# Shaping a minibinder against a putative restriction endonuclease domain

The target is a putative restriction endonuclease domain-containing protein from Rhodospirillales, and the sequence used may be a single domain of it. Its binding site combines beta strands with a neighboring helical surface, where charged side chains surround tryptophan and valine.

Target sequence: MGMSDPAPRPMTVDEFLVWNDGTDTRYELDGGQPVAMAPPSDAHALLAANIVVEFGKRLHLPCRARVEAGIHLPDRDDAWFQADVAVACGPTSSKPGTVDPTIIVEILSPSTAQFDRGRKLAIYREIPSVQEILLLDSTKRRAELWHREDERSWVVRDVIGDGTLRFPSVGIEIPMAVLYEGVL

Starting binder, 66 residues: PPRARAISALDLALDDLGGSDSPLRVEAYDDYDDDDFPDFEVYDGDNIVYIVTYDADDRVVRLREL

The predicted pose of the binder on its target:
């Protein structure tokens, strides 16, 4: 194990998507480097399931929600992230496990919140198809909902308690109370 | 910070680089309610990279990348 070896060459997204290390570890690609993902907590898993159900009740084809969706920034090949949930409404992407999302959902835990709010959010804002980004807190009834107004402008709403999440891009609303039922 | 509840949604995004080697710096314009003037300017070094406005009519925070 050459522990002092030069930094590995950056991996492209296309290389990453066919790469494996022979383990069951799941990875994201950050700056051309594979980064291992931690398993989710029970609260995280329950929230992911609940929001997929609530999207499923309300969305109509061609818009569909999916879990563990690959997100790729167009025009770069050094970043690929796995969103907790994504809604996509167009043709499937040519890249395996990857979508062109309309809505991205990240479920935050204390250990991931700064990374997801900083690095992932900045990348997600650059994706032209994305109209909303939802950051859903796994420890309290709190959400942060970003809505795109134009190429460079976003409106941000903090939704707490019994508030309602609104997704104009797909014309639906989801009460916070249904998402958090049985979780906290 | 003024309007803290209305801008708590941006709190981590505006502060997440504060502990790094190249933190973003936030300047606030307290007591200024004109919607045509930003409530916060976010700097990377000497360059403004974001402007942030609290929209009192709609009760939302608006962020624009420069």
């Amino acid at each position: 194990m050459g522990m002092s070896d030069p930094a590995p060459r950056p991996m492209t997204v296309d290389e990453f998507l066919v790469w494996n290390d022979g383990t069951d570890t799941r990875y994201e690609l950050d700056g051309g480097q594979p980064v291992a993902m931690a398993p989710p907590s029970d609260a995280h898993a329950l929230l992911a399931a609940n929001i997929v159900v609530e999207f499923g009740k309300r969305l109509h084809l061609p818009c569909r929600a999916r879990v563990e969706a690959g997100i790729h920034l167009p025009d770069r090949d050094d970043a690929w992230f796995q969103a907790d949930v994504a809604v996509a409404c167009g043709p499937t992407s040519s890249k395996p496990g990857t979508v062109d999302p309309t809505i991205i959902v990240e479920i935050l835990s204390p250990s991931t919140a700064q990374f997801d709010r900083g690095r992932k959010l900045a990348i997600y804002r650059e994706i032209p198809s994305v109209q909303e980004i939802l950051l859903l807190d796994s420890t309290k009834r709190r959400a942060e909902l970003w809505h795109r107004e134009d190429e460079r402008s976003w409106v941000v709403r903090d939704v707490i308690g019994d508030g309602t999440l609104r997704f104009p891009s797909v014309g639906i609303e989801i009460p916070m109370a249904v998402l958090y039922e049985g979780v906290l | 910070p003024p309007r803290a509840r209305a801008i708590s949604a941006l709190d981590l995004a505006l502060d997440d680089l504060g502990g790094s080697d190249s933190p973003l710096r936030v300047e606030a314009y307290d007591d200024y309610d004109d919607d045509d003037f930003p409530d916060f300017e976010v700097y990377d070094g000497d360059n403004i990279v974001y402007i942030v406005t609290y929209d009192a009519d709609d009760r939302v925070v608006r962020l624009r990348e420069l």

All structures and outcomes here are predictions from a model, and none has been checked by experiment.

At the start, the binder's fourth strand pairs with a target strand: Val61, Leu63 and Glu65 form backbone hydrogen bonds with target Val156, Trp154 and Arg152, respectively. The binder's first helix rests against target Trp146. Every edit is made to the binder, and each design is built from and compared with the incumbent, the best design so far.

## The paired strand and its surroundings

What happens when serine 20, in a loop, changes to glutamate?

Computed binding goes up sharply, and this design becomes the incumbent. Neither side chain has a lasting contact with the target, but the binder shifts. In its first helix, Arg5 gains a salt bridge to target Asp158 and contact with target Ile160, while binder Ser8 settles against the same aspartate. The benefit therefore seems indirect.

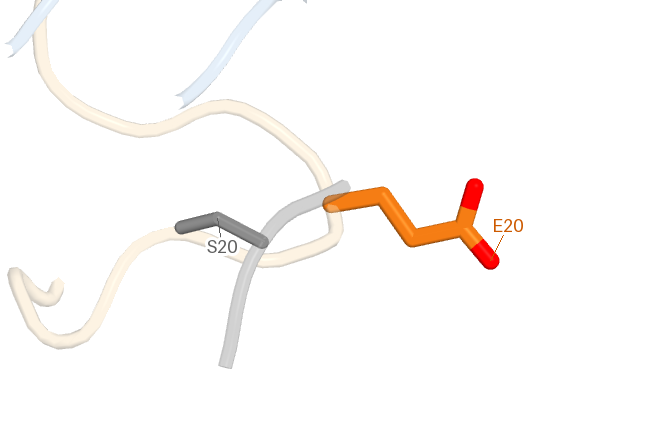
Serine 20 to glutamate, with the old binder laid onto the new pose, the old side chain gray and the new one orange; target residues, otherwise blue, are too distant to be drawn. The close-ups each come from a single predicted structure, whose polar contacts are dashed; the text goes by what most predictions agree on, which may be fewer bonds.

How does the fourth strand respond to changing arginine 62 to isoleucine?

The edit is predicted to weaken binding and is dropped. Arg62 forms a salt bridge with target Glu149, whereas isoleucine only grazes target Trp154 and Val155. Isoleucine generally suits a strand, but that apparently cannot make up for the missing charge pair.

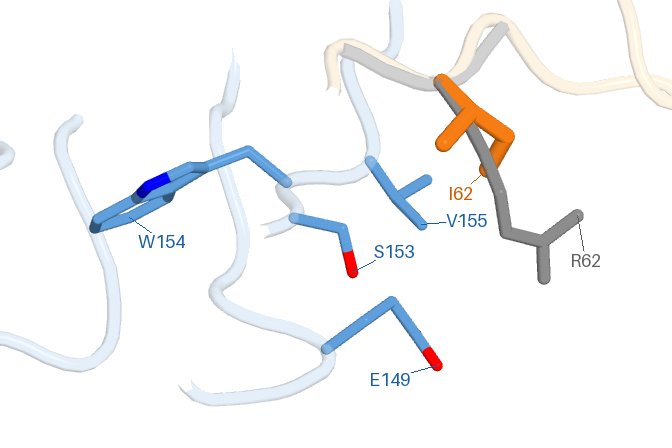
Arginine 62 to isoleucine, with target Glu149, Ser153, Trp154 and Val155.

What comes of combining leucine 12 to glutamine, proline 23 to isoleucine and leucine 63 to phenylalanine?

The modelled interface deteriorates severely, so the incumbent stays. There, helical Leu12 lies against target Glu144 and Asp158, loop residue Pro23 against target Phe115, and Leu63 against target Trp146 and Trp154. The new design cannot be placed reliably, and no single edit can be blamed.

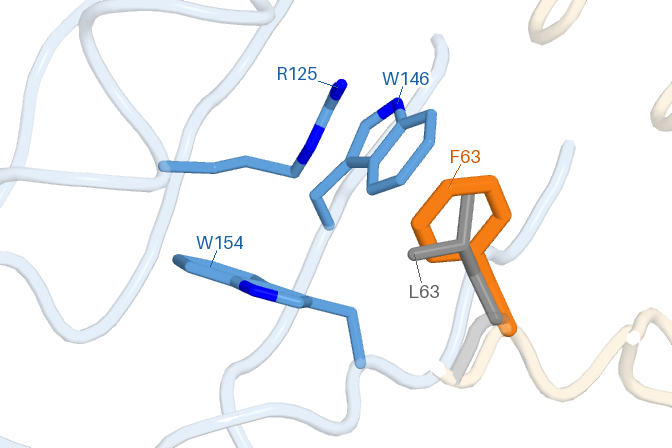
Leucine 63 to phenylalanine, with target Arg125, Trp146 and Trp154.

And aspartate 16 to histidine, together with tyrosine 50 to leucine and leucine 63 to arginine?

This design underperforms badly in silico and is discarded, its position on the target uncertain. It gives up the salt bridge from helical Asp16 to target Arg117 and the hydrogen bond from third-strand Tyr50 to target Arg125. It also puts a charge where leucine meets the target's tryptophans. Any of these could contribute.

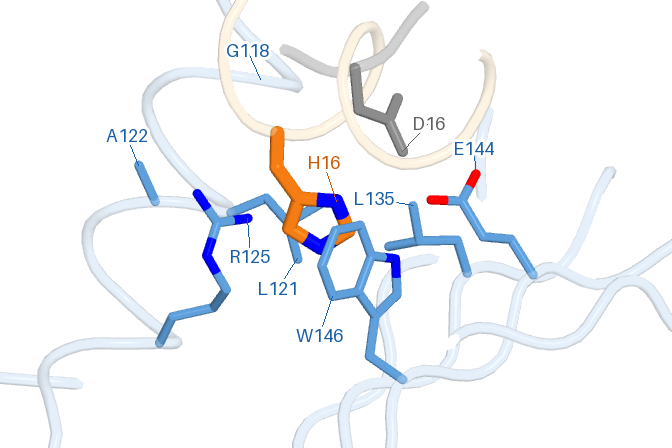
Aspartate 16 to histidine, laid onto the earlier design's pose, with target residues including Leu121, Arg125, Glu144 and Trp146.

## The first helix

What does aspartate 16 to serine do by itself?

Computed binding goes down, and the incumbent holds. Asp16 pairs with target Arg117 and touches target Leu121, though it sits near the like charge of target Glu144. Serine hydrogen bonds to that glutamate instead. Here the trade seems unfavorable, and the binder also loses the links from Arg5 to target Asp158 and from Asp15 to target Gln114.

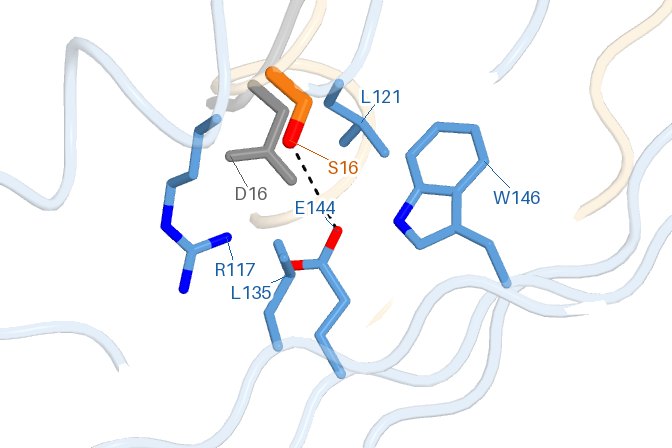
Aspartate 16 to serine, with target Arg117, Leu121, Leu135, Glu144 and Trp146.

How does leucine 14 to methionine fare?

It underperforms in silico and is not kept. Neither residue steadily touches the target, yet binder Arg5 and Ser8 lose their contacts around target Asp158. The edit may alter how the helix sits, although the contacts reveal no direct cause.

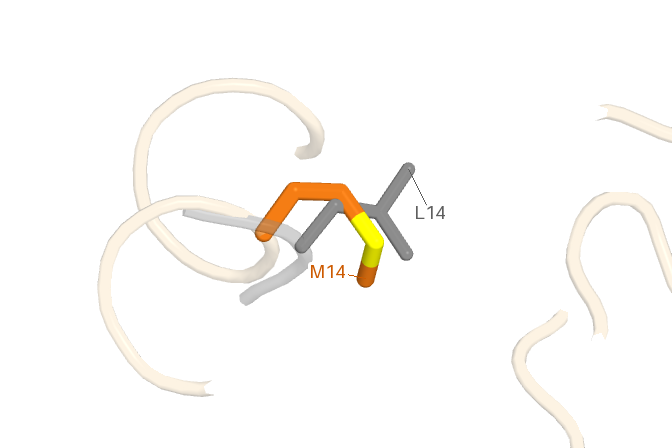
Leucine 14 to methionine, with no target residue near enough to be drawn.

## Along the strand and the helix

What follows from changing arginine 64 to isoleucine in the fourth strand?

The modelled interface deteriorates, so arginine stays. Arg64 only brushes target Arg152 and Ser153. With isoleucine, the binder adopts a different pose in which this position skims target Asp158. Such faint contacts do not explain the rearrangement.

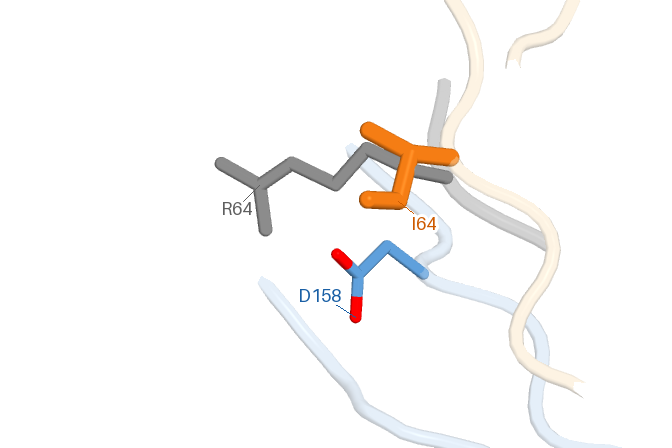
Arginine 64 to isoleucine, with the old binder laid onto the new pose and target Asp158 drawn.

What about aspartate 15 to leucine in the helix?

Binding is predicted to weaken, and the edit is set aside. A backbone hydrogen bond between Asp15 and target Gln114 gives way to a glancing contact. The binder also shifts and loses its Arg5 and Ser8 contacts with target Asp158, so the cost may extend along the helix.

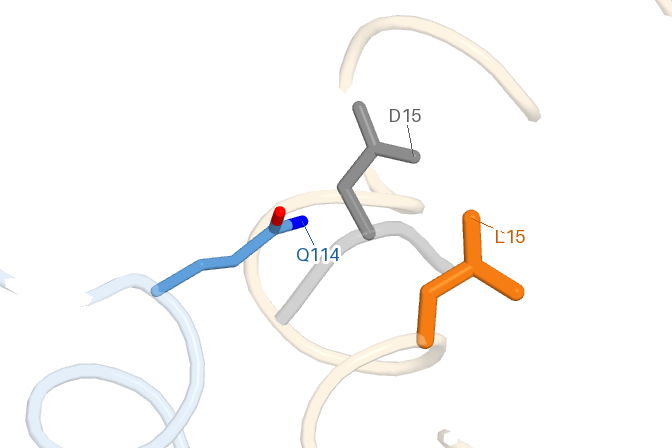
Aspartate 15 to leucine, beside target Gln114.

How do arginine 62 to isoleucine, leucine 63 to phenylalanine and leucine 66 to valine behave together?

Computed binding goes down steeply, and none is carried forward. The salt bridge to target Glu149 disappears. Phe63 keeps the backbone bond to target Trp154, but leans on target Arg125 and Trp146 instead of the tryptophan pair. The binder's terminal residue 66 stays in light contact with target Arg152. The loss exceeds that from Ile62 alone, which suggests a cost from one or both added edits.

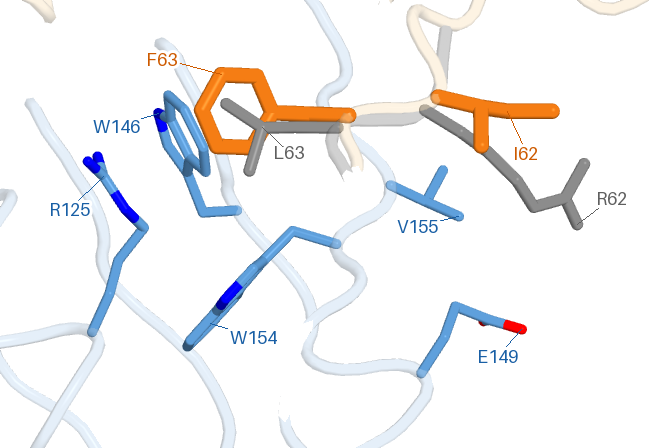
Leucine 63 to phenylalanine and arginine 62 to isoleucine, with target Arg125, Trp146, Glu149, Trp154 and Val155.

What is the effect of leucine 17 to tryptophan in the helix?

The design underperforms the incumbent in silico and is dropped. Leu17 just reaches target Arg125, while tryptophan finds no steady partner. Binder Arg5 loses its contacts and Ala9 parts from target Arg157, perhaps because the bulky ring disturbs the seating of the helix.

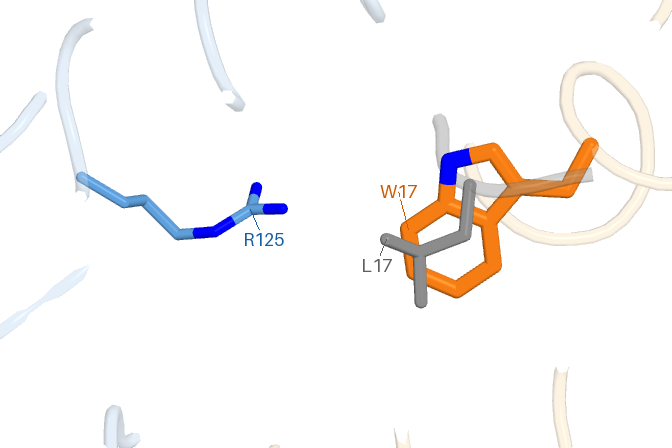
Leucine 17 to tryptophan, near target Arg125.

What if the edit is aspartate 16 to glutamate?

The modelled interface deteriorates, leaving the incumbent in place. Glutamate keeps both the salt bridge to target Arg117 and the unfavorable closeness to target Glu144. Its extra length may nudge the helix: among other changes, binder Ala9 gains contact with target Asp158 while binder Ala13 loses target Val156.

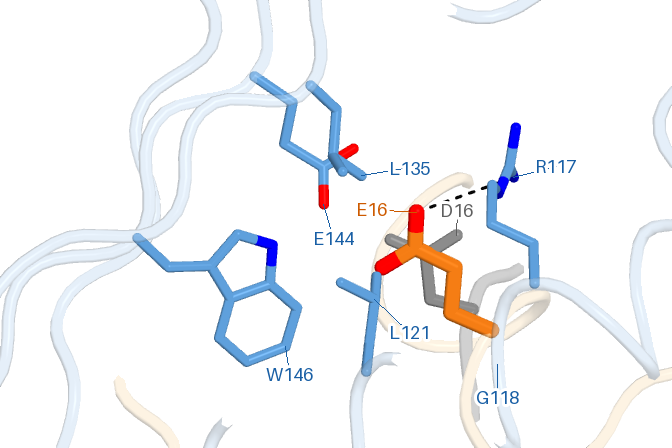
Aspartate 16 to glutamate, with target residues including Arg117, Leu121, Glu144 and Trp146.

How does the strand take leucine 63 to serine alone?

This edit is predicted to weaken binding greatly and is rejected. No dependable bound arrangement emerges. Serine could in principle make the same backbone bond, so the likely loss is leucine's nonpolar fit against target Trp146 and Trp154.

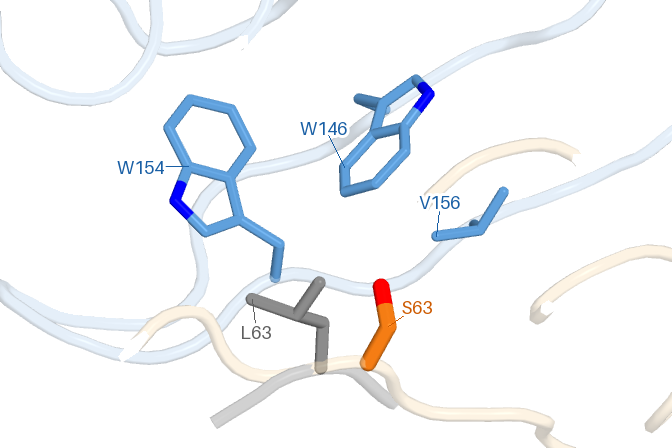
Leucine 63 to serine, laid onto the earlier design's pose, with target Trp146, Trp154 and Val156.

## The helix leucines

Where does leucine 12 to alanine lead?

Computed binding goes down, and leucine is retained. Leu12 rests against target Glu144 and Asp158, whereas alanine hardly reaches target Arg142 and Glu144. Even charged residues offer carbon atoms for packing, and a lone methyl group is probably too short to use them.

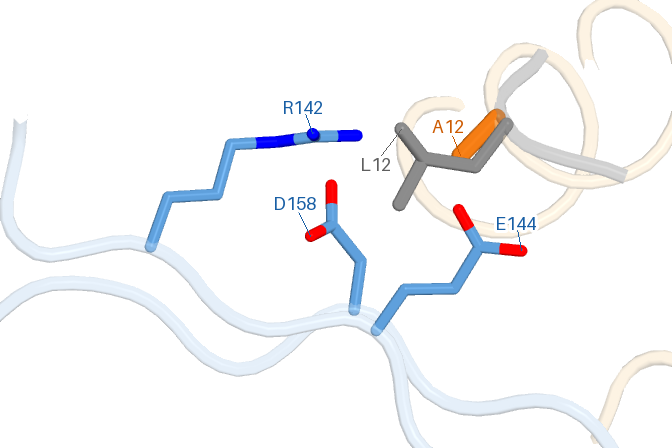
Leucine 12 to alanine, with target Arg142, Glu144 and Asp158.

And leucine 17 to phenylalanine?

The modelled interface deteriorates, and the incumbent stands. Contact with target Arg125 remains marginal. Binder Leu12 and Asp16 pick up target Arg117 and Gly118, but binder Arg5 and Ser8 let go of target Asp158. As with tryptophan, an aromatic ring here may unsettle the helix.

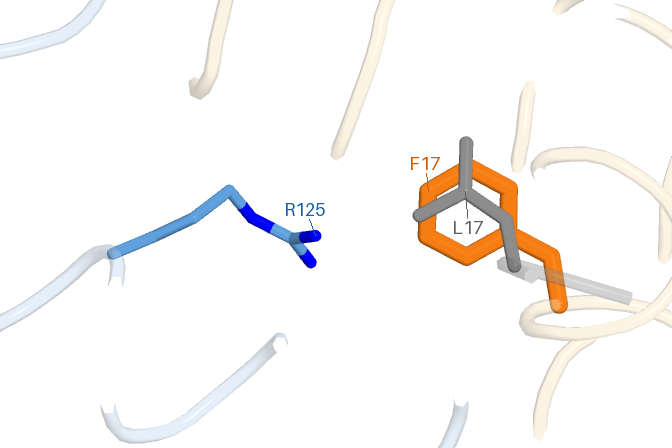
Leucine 17 to phenylalanine, near target Arg125.

## Charged positions and their neighbors

What results from arginine 5 to alanine and aspartate 16 to serine in the helix, plus glutamate 65 to arginine in the strand?

This design outperforms the incumbent in silico and replaces it, carrying all three edits forward. Ala5 gives up the contacts with target Asp158 and Ile160, so the Arg5 salt bridge is dispensable in this setting. Ser16 now hydrogen bonds to target Arg125 and lies against target Trp146. Arg65 keeps the backbone bond to target Arg152 despite their like charges. Binder Leu12 and Val61 close onto target Val156, while Ala9 and Ala13 lose contacts.

Since Ser16 alone lowers computed binding, its effect may depend on its companions, or they may outweigh it. No single edit can take the credit.

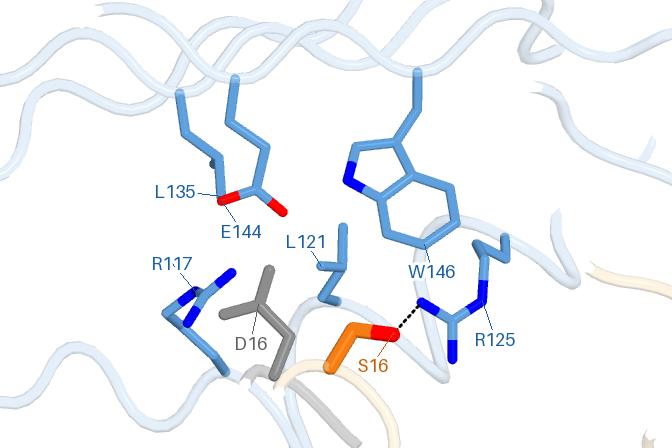
Aspartate 16 to serine, with target residues including Arg117, Arg125, Glu144 and Trp146.

What happens with valine 61 to glutamine, arginine 65 to glutamate and leucine 66 to isoleucine?

Computed binding goes down by a wide margin, and the edits are discarded. The design has no trustworthy pose to inspect. In the incumbent, Val61 and Arg65 pair with target Val156 and Arg152, and Leu66 grazes the latter. Polar glutamine may suit the target's valine poorly, but its effect cannot be separated from the others.

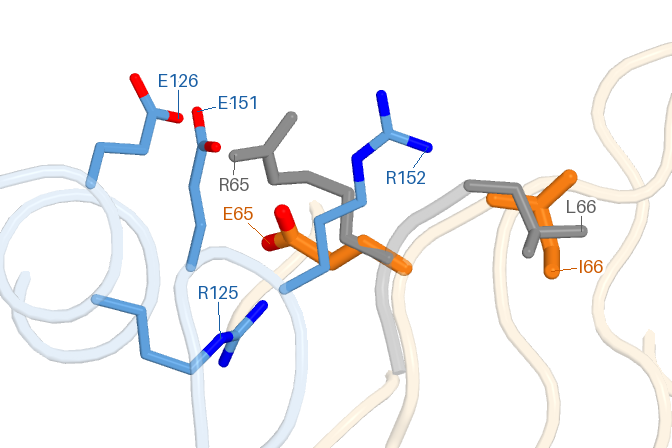
Arginine 65 to glutamate and leucine 66 to isoleucine, with target Arg125, Glu126, Glu151 and Arg152.

How does arginine 62 to isoleucine play out on this incumbent?

The modelled interface deteriorates sharply, so Arg62 remains. The salt bridge to target Glu149 is again lost, and binder Leu12 and Val61 also stop packing against target Val156. A loss in both backgrounds supports the inference that this charge pair matters.

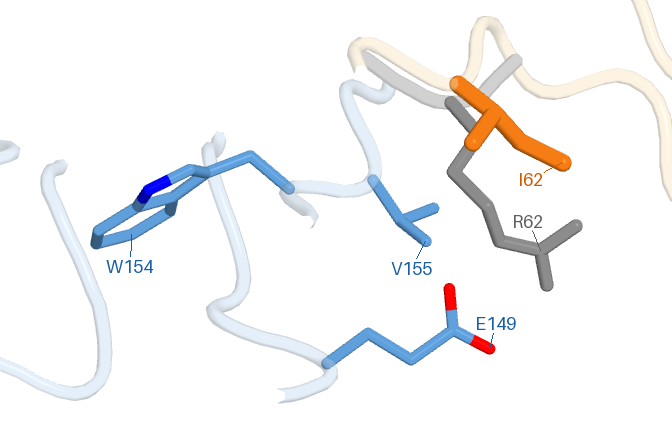
Arginine 62 to isoleucine, with target Glu149, Trp154 and Val155.

What does leucine 17 to valine do in the helix?

It is predicted to strengthen binding, and the design becomes the incumbent. Valine, like leucine, only brushes target Arg125, so the contacts do not explain the gain. Taken with the tryptophan and phenylalanine results, it suggests that less bulk here lets the helix sit more comfortably.

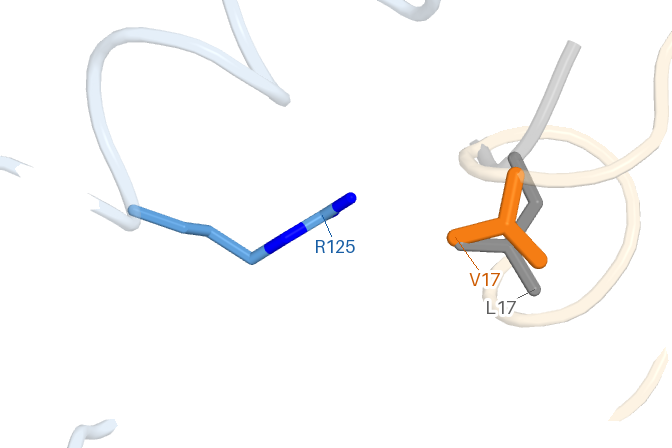
Leucine 17 to valine, near target Arg125.

## The whole interface

The best design overall carries arginine 5 to alanine, aspartate 16 to serine, leucine 17 to valine, serine 20 to glutamate and glutamate 65 to arginine. It far outperforms the starting binder in silico, and its interface is predicted with confidence.

Final sequence: PPRAAAISALDLALDSVGGEDSPLRVEAYDDYDDDDFPDFEVYDGDNIVYIVTYDADDRVVRLRRL

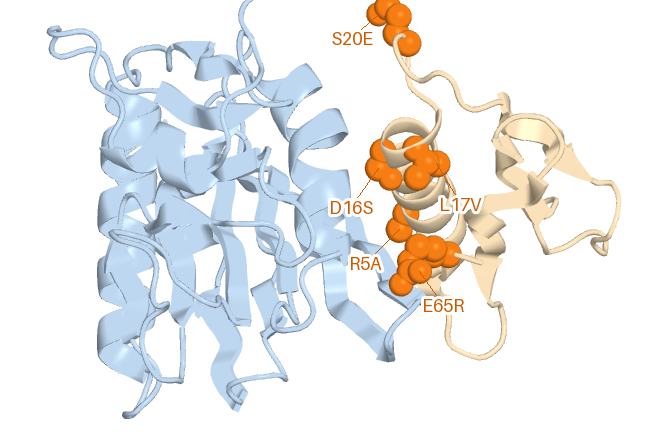
The final complex, with the target pale blue, the binder pale orange and the side chains that differ from the start as orange spheres.

The predictions favor a binder strand whose positions 61, 63 and 65 make backbone hydrogen bonds with target Val156, Trp154 and Arg152. The best-supported side chains are leucine at 63, against target Trp146, and arginine at 62, paired with target Glu149. Binder Val60 and Val61 add nonpolar contact with target Val155 and Val156, though neither is edited alone.

On the helix, the predictions favor leucine at 12, large enough to reach target Glu144, Val156 and Asp158. Polar residues surround it: Ser8 hydrogen bonds to target Arg142 and Asp158, and Asp15 forms a salt bridge with target Arg117. Ser16 meets target Arg125 and Trp146, but is favored only in the company of Ala5 and Arg65. Compact Val17 and the loop's Glu20 appear to help indirectly.

The predictions argue against removing the charge at binder position 62, replacing Leu63, shrinking Leu12 or putting an aromatic ring at 17. They also disfavor methionine at 14, leucine at 15, glutamate at 16 and isoleucine at 64, so even positions with little direct contact deserve care.